Mutating a minibinder against a sigma-70 family factor

The target was an RNA polymerase sigma factor of the sigma-70 family, or possibly one domain of it. Proteins of this family help bacterial RNA polymerase recognize promoters.

Target sequence: MTDRNPRSAEPPPRPGEPADLPPDVPVEFAAFCELHRPRYLSYARVWLPERAEAAAAVQQAFAEIAVHWRELLGSSNPTAHAWQILRGTVAERTRHPVPAAPDRHPADDDLAILHYVVGLAAPEIADVIGTDTASVAGRLRRTMLREASGW

The site was largely helical. It had a hydrophobic center made of V46, W47, A112, I113, Y116, V117 and V118, with R45, D109, H115, E124, M144 and E147 on the helices around it. Loops supplied P49, V98, R104 and the stretch from G119 to A121.

Starting minibinder, 76 residues: MSFLRSILKEFLSNIMRSSENGIEALEEYYEKKMKNPYMDPDYKKILKDVFEEVMKEYKKEKKKDKKKKKKKKKKK

The predicted pose of the binder on its target:
Amino acid sequence: MTDRNPRSAEPPPRPGEPADLPPDVPVEFAAFCELHRPRYLSYARVWLPERAEAAAAVQQAFAEIAVHWRELLGSSNPTAHAWQILRGTVAERTRHPVPAAPDRHPADDDLAILHYVVGLAAPEIADVIGTDTASVAGRLRRTMLREASGW
Amino acid sequence: MSFLRSILKEFLSNIMRSSENGIEALEEYYEKKMKNPYMDPDYKKILKDVFEEVMKEYKKEKKKDKKKKKKKKKKK
Repeated sequence: MTDRNPRSAEPPPRPGEPADLPPDVPVEFAAFCELHRPRYLSYARVWLPERAEAAAAVQQAFAEIAVHWRELLGSSNPTAHAWQILRGTVAERTRHPVPAAPDRHPADDDLAILHYVVGLAAPEIADVIGTDTASVAGRLRRTMLREASGW
Repeated sequence: MSFLRSILKEFLSNIMRSSENGIEALEEYYEKKMKNPYMDPDYKKILKDVFEEVMKEYKKEKKKDKKKKKKKKKKK
């Protein structure tokens, strides 16, 4: 028999729970965070080499996603919207702005990072950024053809 | 110069600097990536070149640190 008193005896967070989440987070949001945390963190560490900075960036992104969670669920692509929040958070914190160039596609740079540096397969990348596997695969092929040509 | 090469250079250098055992962590990362048979061979060539560059810089820094230790010992 479990005796729970909601006014005064909330159980402590378990090890491995996301820190700094609002206390009454929907279970769906907590699951979203656990699903995406390792991949978001791996991406953030590419740009933010200090482990504490990368973790702080991911936590900040989750806090912003939490604020907008209901709105995100009502959108056409919640996963893609959440990914854009993470990208924006990492970009704000980085000291290395990406140069603006007419033939450069920052979203394609992210795919190359996720695939080649982090090591995600195309279906995993599609799940993280909210798109389809064929689109990811085609864009990665374009990136490597460009690198191989040296132009 | 490629974007991917630049990102790899910085990322591998950060692995090496991250701890006392950074060289072991860097070697583990490299071996894991090179073992992947589905990884693009052109990427593996880039990764190999960058890995060797980072290892060369490490050896240069190691020699510089030995020179500093020798100077300190001589001064005493």

The binder's first helix presented F3, L4, I7, L8, F11 and N14 to the site, and S2 just ahead of it hydrogen-bonded to target E147. From the second helix, Y29 and K33 reached the target's backbone. Binder residues M39, D40, D42 and Y43, in the following loop and third helix, lay around target Y116 and M144.

All the structures here were computed, and every effect on binding was inferred from those models rather than measured. Each mutant was built on the running best, initially the starting design, and compared with it.

1. F11->L was predicted to weaken binding greatly. In the binder's first helix, F11 had rested against target V46 and V117, and with leucine there the model could not place the binder reliably. Leucine is also hydrophobic, so greasiness alone was apparently not enough. The two valines may need the reach and flat face of an aromatic ring.

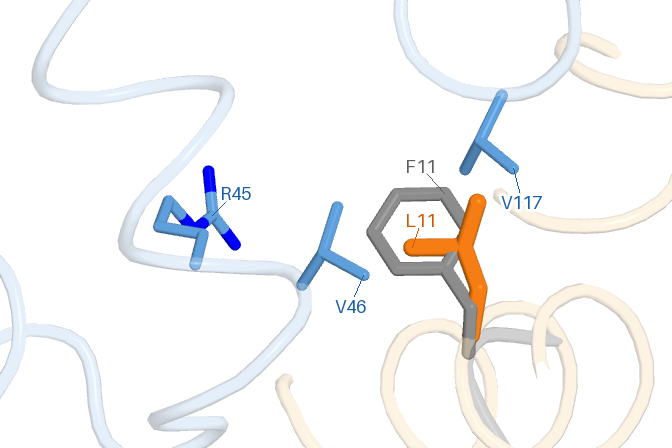
F11->L laid onto the earlier design's pose near target R45, V46 and V117, with the old side chain gray, the new one orange and target residues blue. In every panel, a dashed line is a polar contact in that particular model; the text goes by what most predictions agree on, which may be fewer bonds.

2. F3->Y + L8->H gave a poorer predicted binder. Binder F3 had been nestled among target W47, R104, D109 and I113, while L8 touched target V117. The mutant's position on the target was uncertain, leaving no new contacts to interpret. Both replacements brought polar atoms to places held by nonpolar side chains, which can be costly if those atoms find no partner, but their separate effects could not be told apart.

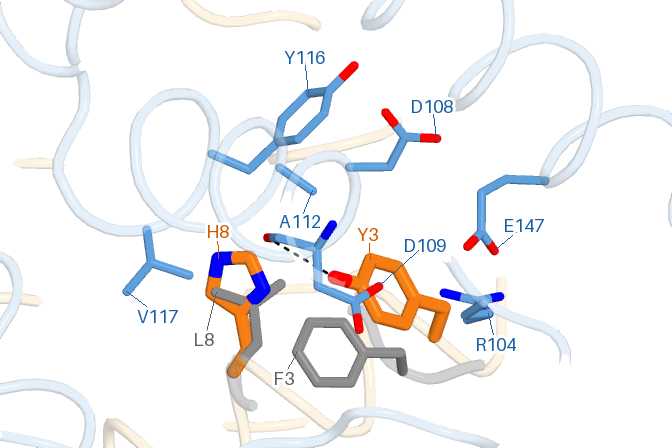
F3->Y + L8->H, with target residues including R104, D109, Y116 and V117.

3. With N14->M, predicted affinity was far lower. Binder N14, further along the first helix, had lain against P49 in a target loop, and the mutant had no dependable docked arrangement. Methionine might seem a natural neighbor for proline, but it is longer than asparagine and lacks its amide. This edge of the site may suit a compact polar residue, although the old contact alone did not explain so large a drop.

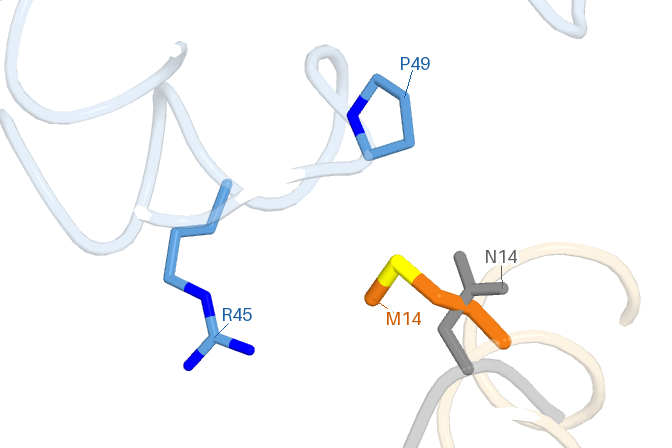
N14->M beside target R45 and P49.

4. Y29->R was predicted to diminish binding. From the binder's second helix, Y29 had hydrogen-bonded to the backbone of target V117. Arginine can donate hydrogen bonds too, yet the model no longer settled on a binding mode. A rigid ring may position its donor better than a long, flexible side chain does, and a positive charge may be unwelcome next to the target's valines.

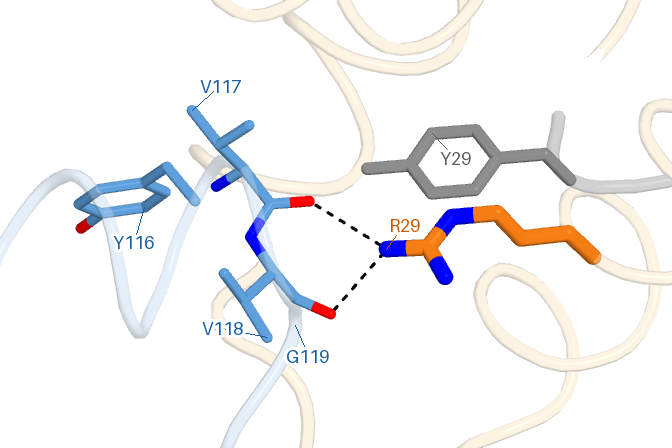
Y29->R near target Y116, V117, V118 and G119.

5. The F3->V mutant was a poorer predicted binder. Its placement was unreliable, whereas phenylalanine had spanned target W47 and I113 on the hydrophobic side and R104 and D109 on the charged side. Valine is probably too short to bridge them. It also branches close to the backbone, which makes it less comfortable in a helix.

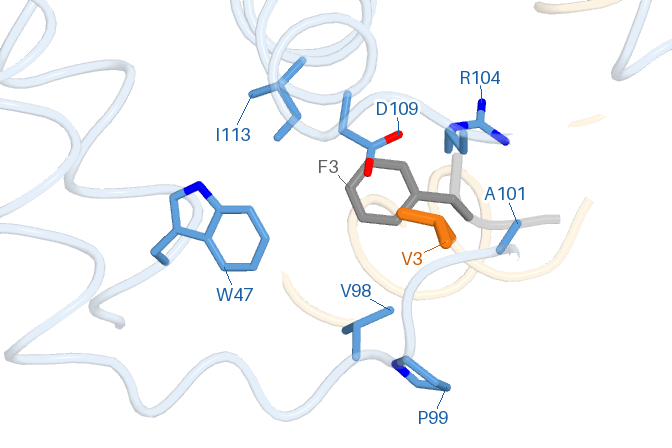
F3->V among target residues including W47, V98, R104, D109 and I113.

6. Predicted affinity was lower for F11->N. The replacement put a small amide where the binder's ring had covered target V46 and V117, and no trustworthy complex emerged. Valine side chains offer an amide nothing to hydrogen-bond with. Still, leucine had fared worse here, so the loss of the ring seemed a better explanation than polarity as such.

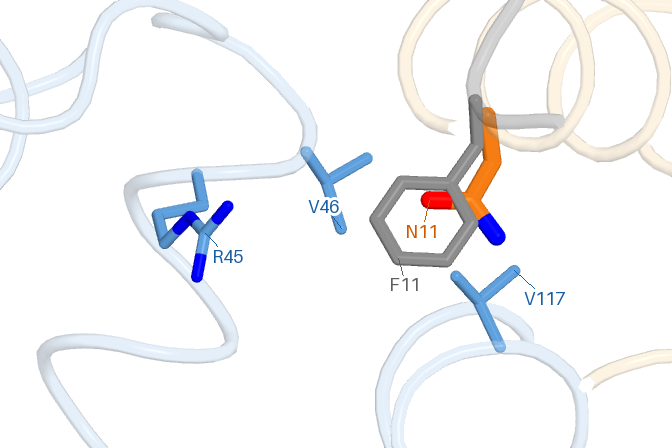
F11->N next to target R45, V46 and V117.

7. I7->E + Y43->I was predicted to diminish binding sharply. In the first helix, binder I7 had leaned on target W47. In the third, binder Y43 had touched target Y116 and M144 and hydrogen-bonded to the Y116 backbone. The mutant could not be docked with any certainty. Glutamate brought a charge to a hydrophobic contact, and isoleucine has no side-chain group to make tyrosine's hydrogen bond, so either replacement or both could have been responsible.

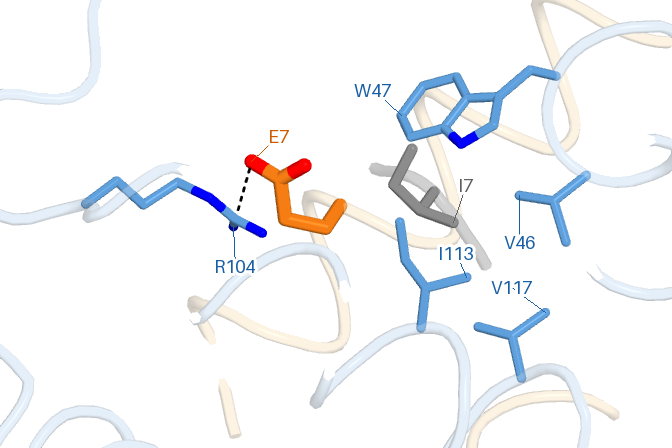
The I7->E replacement, with target V46, W47, R104, I113 and V117.

8. F11->Q was predicted to weaken binding. Glutamine reaches further than asparagine, but the binder's position was again in doubt, with nothing to show that target V46 and V117 remained covered. Leucine, asparagine and glutamine differ in length and polarity and all lack a ring, which suggested that phenylalanine's broad shape was what suited this patch.

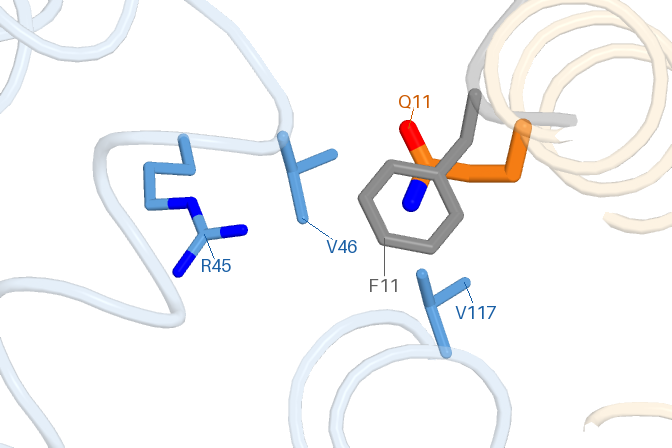
F11->Q with target R45, V46 and V117.

9. F3->H lowered predicted affinity. Histidine kept a flat ring at binder position 3, and on paper it could pair with target D109, but the model found no convincing fit. Its ring is smaller and more polar than phenylalanine's and is probably a poorer partner for target W47 and I113. Being aromatic did not appear to be sufficient.

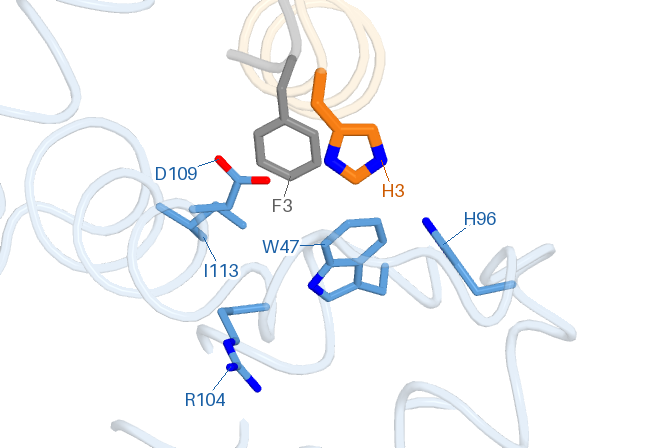
F3->H amid target W47, H96, R104, D109 and I113.

10. F3->I also made a poorer predicted binder. Isoleucine is nonpolar and larger than valine, yet it too left the complex poorly defined, in place of the phenylalanine's contacts with target W47, R104, D109 and I113. Taken with the histidine result, this suggested that the pocket prefers a side chain that is both flat and nonpolar. The starting design was still the running best.

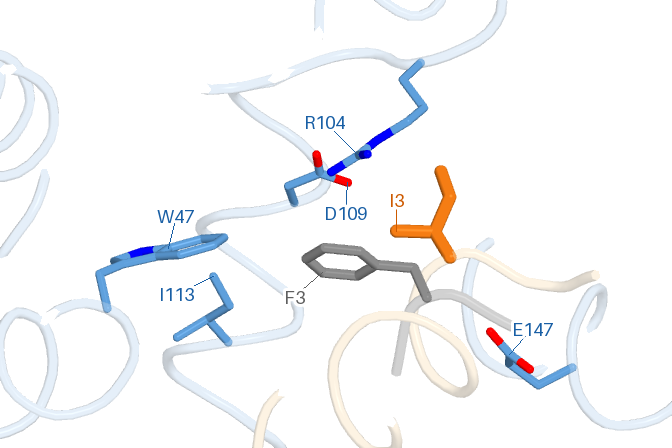
F3->I with target W47, R104, D109, I113 and E147.

11. I46->M was predicted to strengthen binding. In the binder's third helix, I46 had only grazed target E147, and methionine made no consistent contact with the target. Elsewhere, binder K33 lost its hydrogen bond to the backbone of target V117, and binder D42 lost contact with target M144. The contacts therefore did not explain the gain. Methionine generally suits helices better than isoleucine, so an effect within the binder was possible. This mutant became the running best.

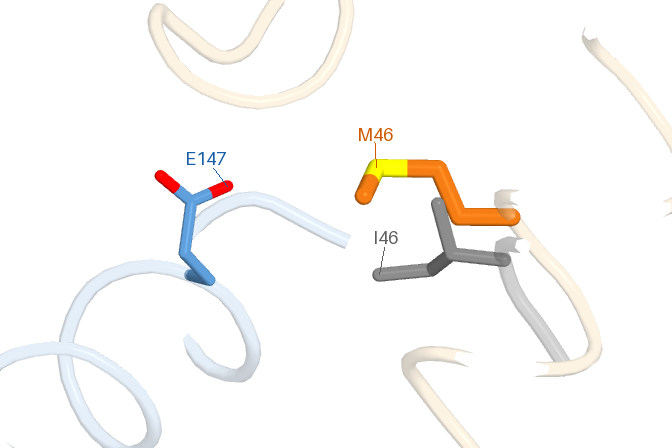
The binder's I46->M replacement near target E147.

12. D42->N + Y43->Q was a much poorer predicted binder. In the running best, binder D42 touched target W151, while Y43 lay against target Y116 and hydrogen-bonded to its backbone. With the two amides, the docking became unreliable. Aspartate to asparagine removes a charge with little change in shape, whereas tyrosine to glutamine removes a whole ring. That made position 43 the likelier cause, though this mutant could not establish it.

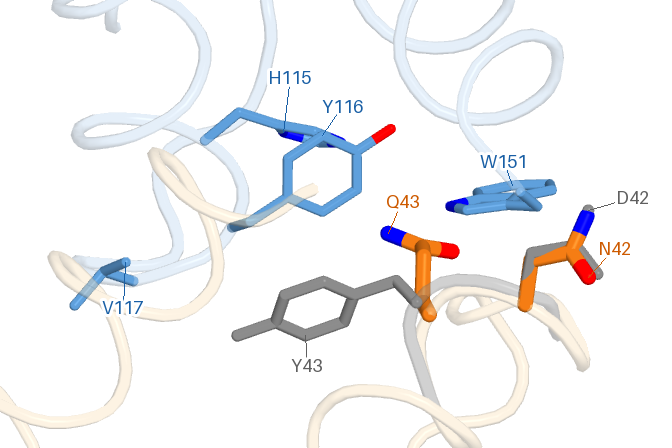
D42->N + Y43->Q laid onto the earlier design's pose, with target H115, Y116, V117 and W151.

13. Y43->E on its own made predicted affinity far lower. The binder gave up the tyrosine that had both touched target Y116 and bonded to its backbone, and no credible complex was found. Glutamate has no ring and cannot normally donate a hydrogen bond to a backbone carbonyl. Every mutant lacking Y43 had fallen steeply, consistent with a need for the ring and hydroxyl together.

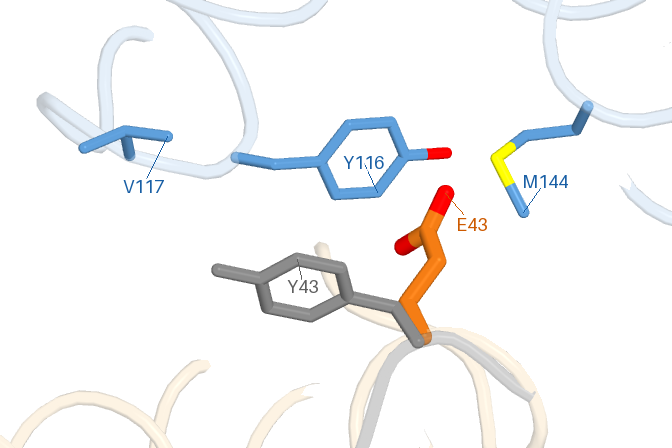
Y43->E laid onto the earlier design's pose beside target Y116, V117 and M144.

14. P37->H + D42->W was predicted to boost binding. Binder position 37, in the loop, had no lasting target contact as either proline or histidine. At position 42, aspartate had touched target W151, whereas tryptophan settled against target Y116, M144 and E147. Binder K33 also gained hydrogen bonds to the backbones of target Y116 and V117. Covering tyrosine and methionine with a large ring, while removing a negative charge near E147, offered a plausible explanation. However, losing the proline could have changed the loop, and neither replacement was tested alone. Both were carried forward in the new running best.

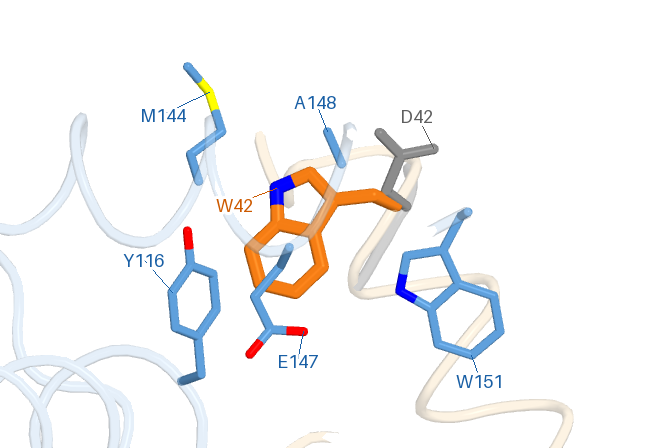
The D42->W replacement, with target Y116, M144, E147, A148 and W151.

15. L4->I was predicted to weaken binding severely. Binder L4, in the first helix, touched target A112 in the running best, and isoleucine did the same. The visible loss was distant in the sequence, at binder K33, whose hydrogen bond to the backbone of target V117 disappeared. That hardly accounted for the size of the drop. Moving the side chain's branch closer to the backbone may have strained the helix or altered how it sat on the target.

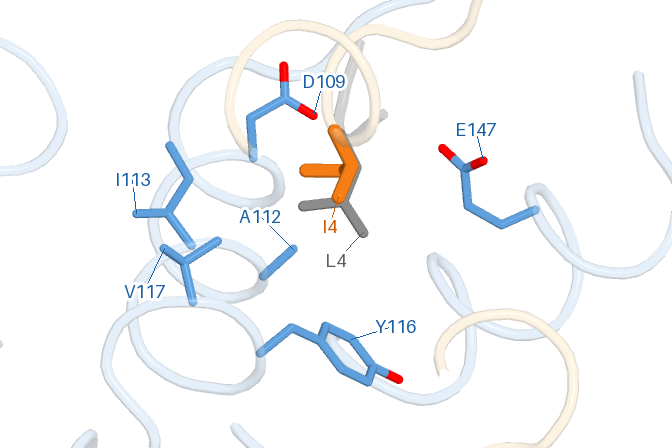
L4->I among target residues including A112, I113, Y116 and V117.

16. L4->I + D40->N gave a far poorer predicted binder as well. In the running best, L4 met target A112, and D40 in the binder's loop both touched and hydrogen-bonded to target Y116. This time the model could not say where the binder belonged. Since L4->I had been very damaging by itself, little could be concluded about asparagine at position 40, except that it did not rescue the design.

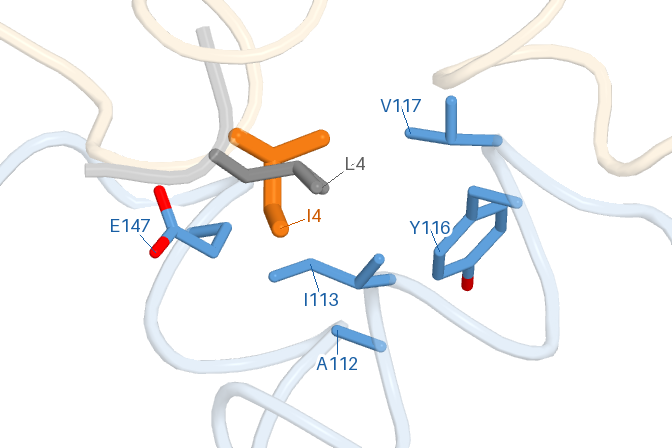
The L4->I replacement, with target A112, I113, Y116, V117 and E147.

17. Predicted affinity was higher with K33->M. The lysine in the binder's second helix had hydrogen-bonded to the backbones of target Y116 and V117, and methionine instead rested against target G119. Nearby, binder Y38 gained contact with target A121 and binder M39 with target H115, while D40 lost its packing against target Y116. Binder L4 moved from target A112 to E147. Glycine leaves its backbone open to close approach, and an uncharged side chain may have fitted there without the cost of drawing lysine out of water, allowing the binder's loop to nestle in. The mutant took over as the running best.

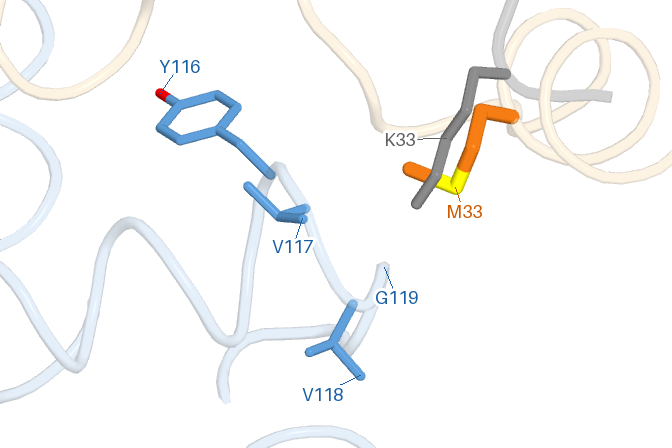
K33->M beside target Y116, V117, V118 and G119.

18. F3->L + F11->N was predicted to diminish binding greatly. Binder F3 had contacted target W47, V98, R104, D109 and I113, but leucine only brushed R104 and D109. At binder position 11, asparagine kept target V117 and lost V46. The smaller side chains thus left much of the hydrophobic surface without its former cover, in keeping with the earlier results at both positions. F11->N had already been unfavorable alone, so the share due to F3->L was unknown.

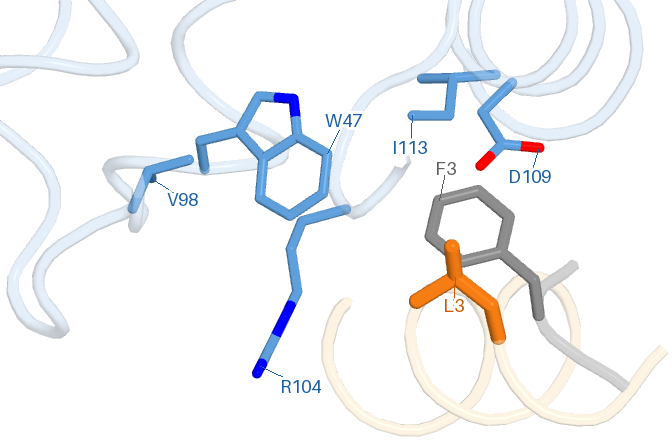
The F3->L replacement, with target W47, V98, R104, D109 and I113.

The best design overall was mutant 17, which carried K33->M + P37->H + D42->W + I46->M. It was a far better predicted binder than the starting design, and its interface was modelled with confidence.

Final sequence: MSFLRSILKEFLSNIMRSSENGIEALEEYYEKMMKNHYMDPWYKKMLKDVFEEVMKEYKKEKKKDKKKKKKKKKKK

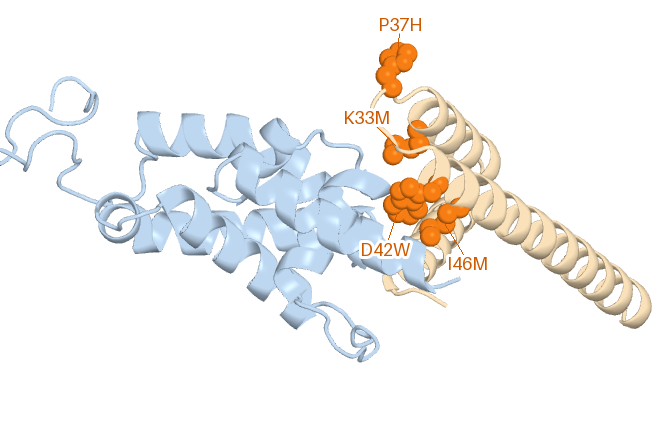
The whole final complex, with the target pale blue, the binder pale orange and the side chains that differ from the start as orange spheres.

For this target, the predictions favored a first helix with phenylalanine at binder position 3, in the pocket around target W47 and I113, and another at position 11, over target V46 and V117. They preferred leucine to isoleucine at position 4 and asparagine to methionine at position 14, beside target P49. Binder I7 against target W47 and the hydrogen bond from S2 to target E147 completed this side, though neither was tested in isolation.

On the other side, the models favored tyrosines at binder positions 29 and 43, bonding to the backbones of target V117 and Y116. They also favored uncharged methionine at position 33 against target G119, with binder Y38 and M39 covering the neighboring surface. Tryptophan at position 42, over target Y116, M144 and E147, was favored in company with histidine at 37, and methionine at 46 helped without a steady target contact. The predictions argued against shrinking either phenylalanine or making it polar, branching position 4 near the backbone, and exchanging either hydrogen-bonding tyrosine for a charged side chain.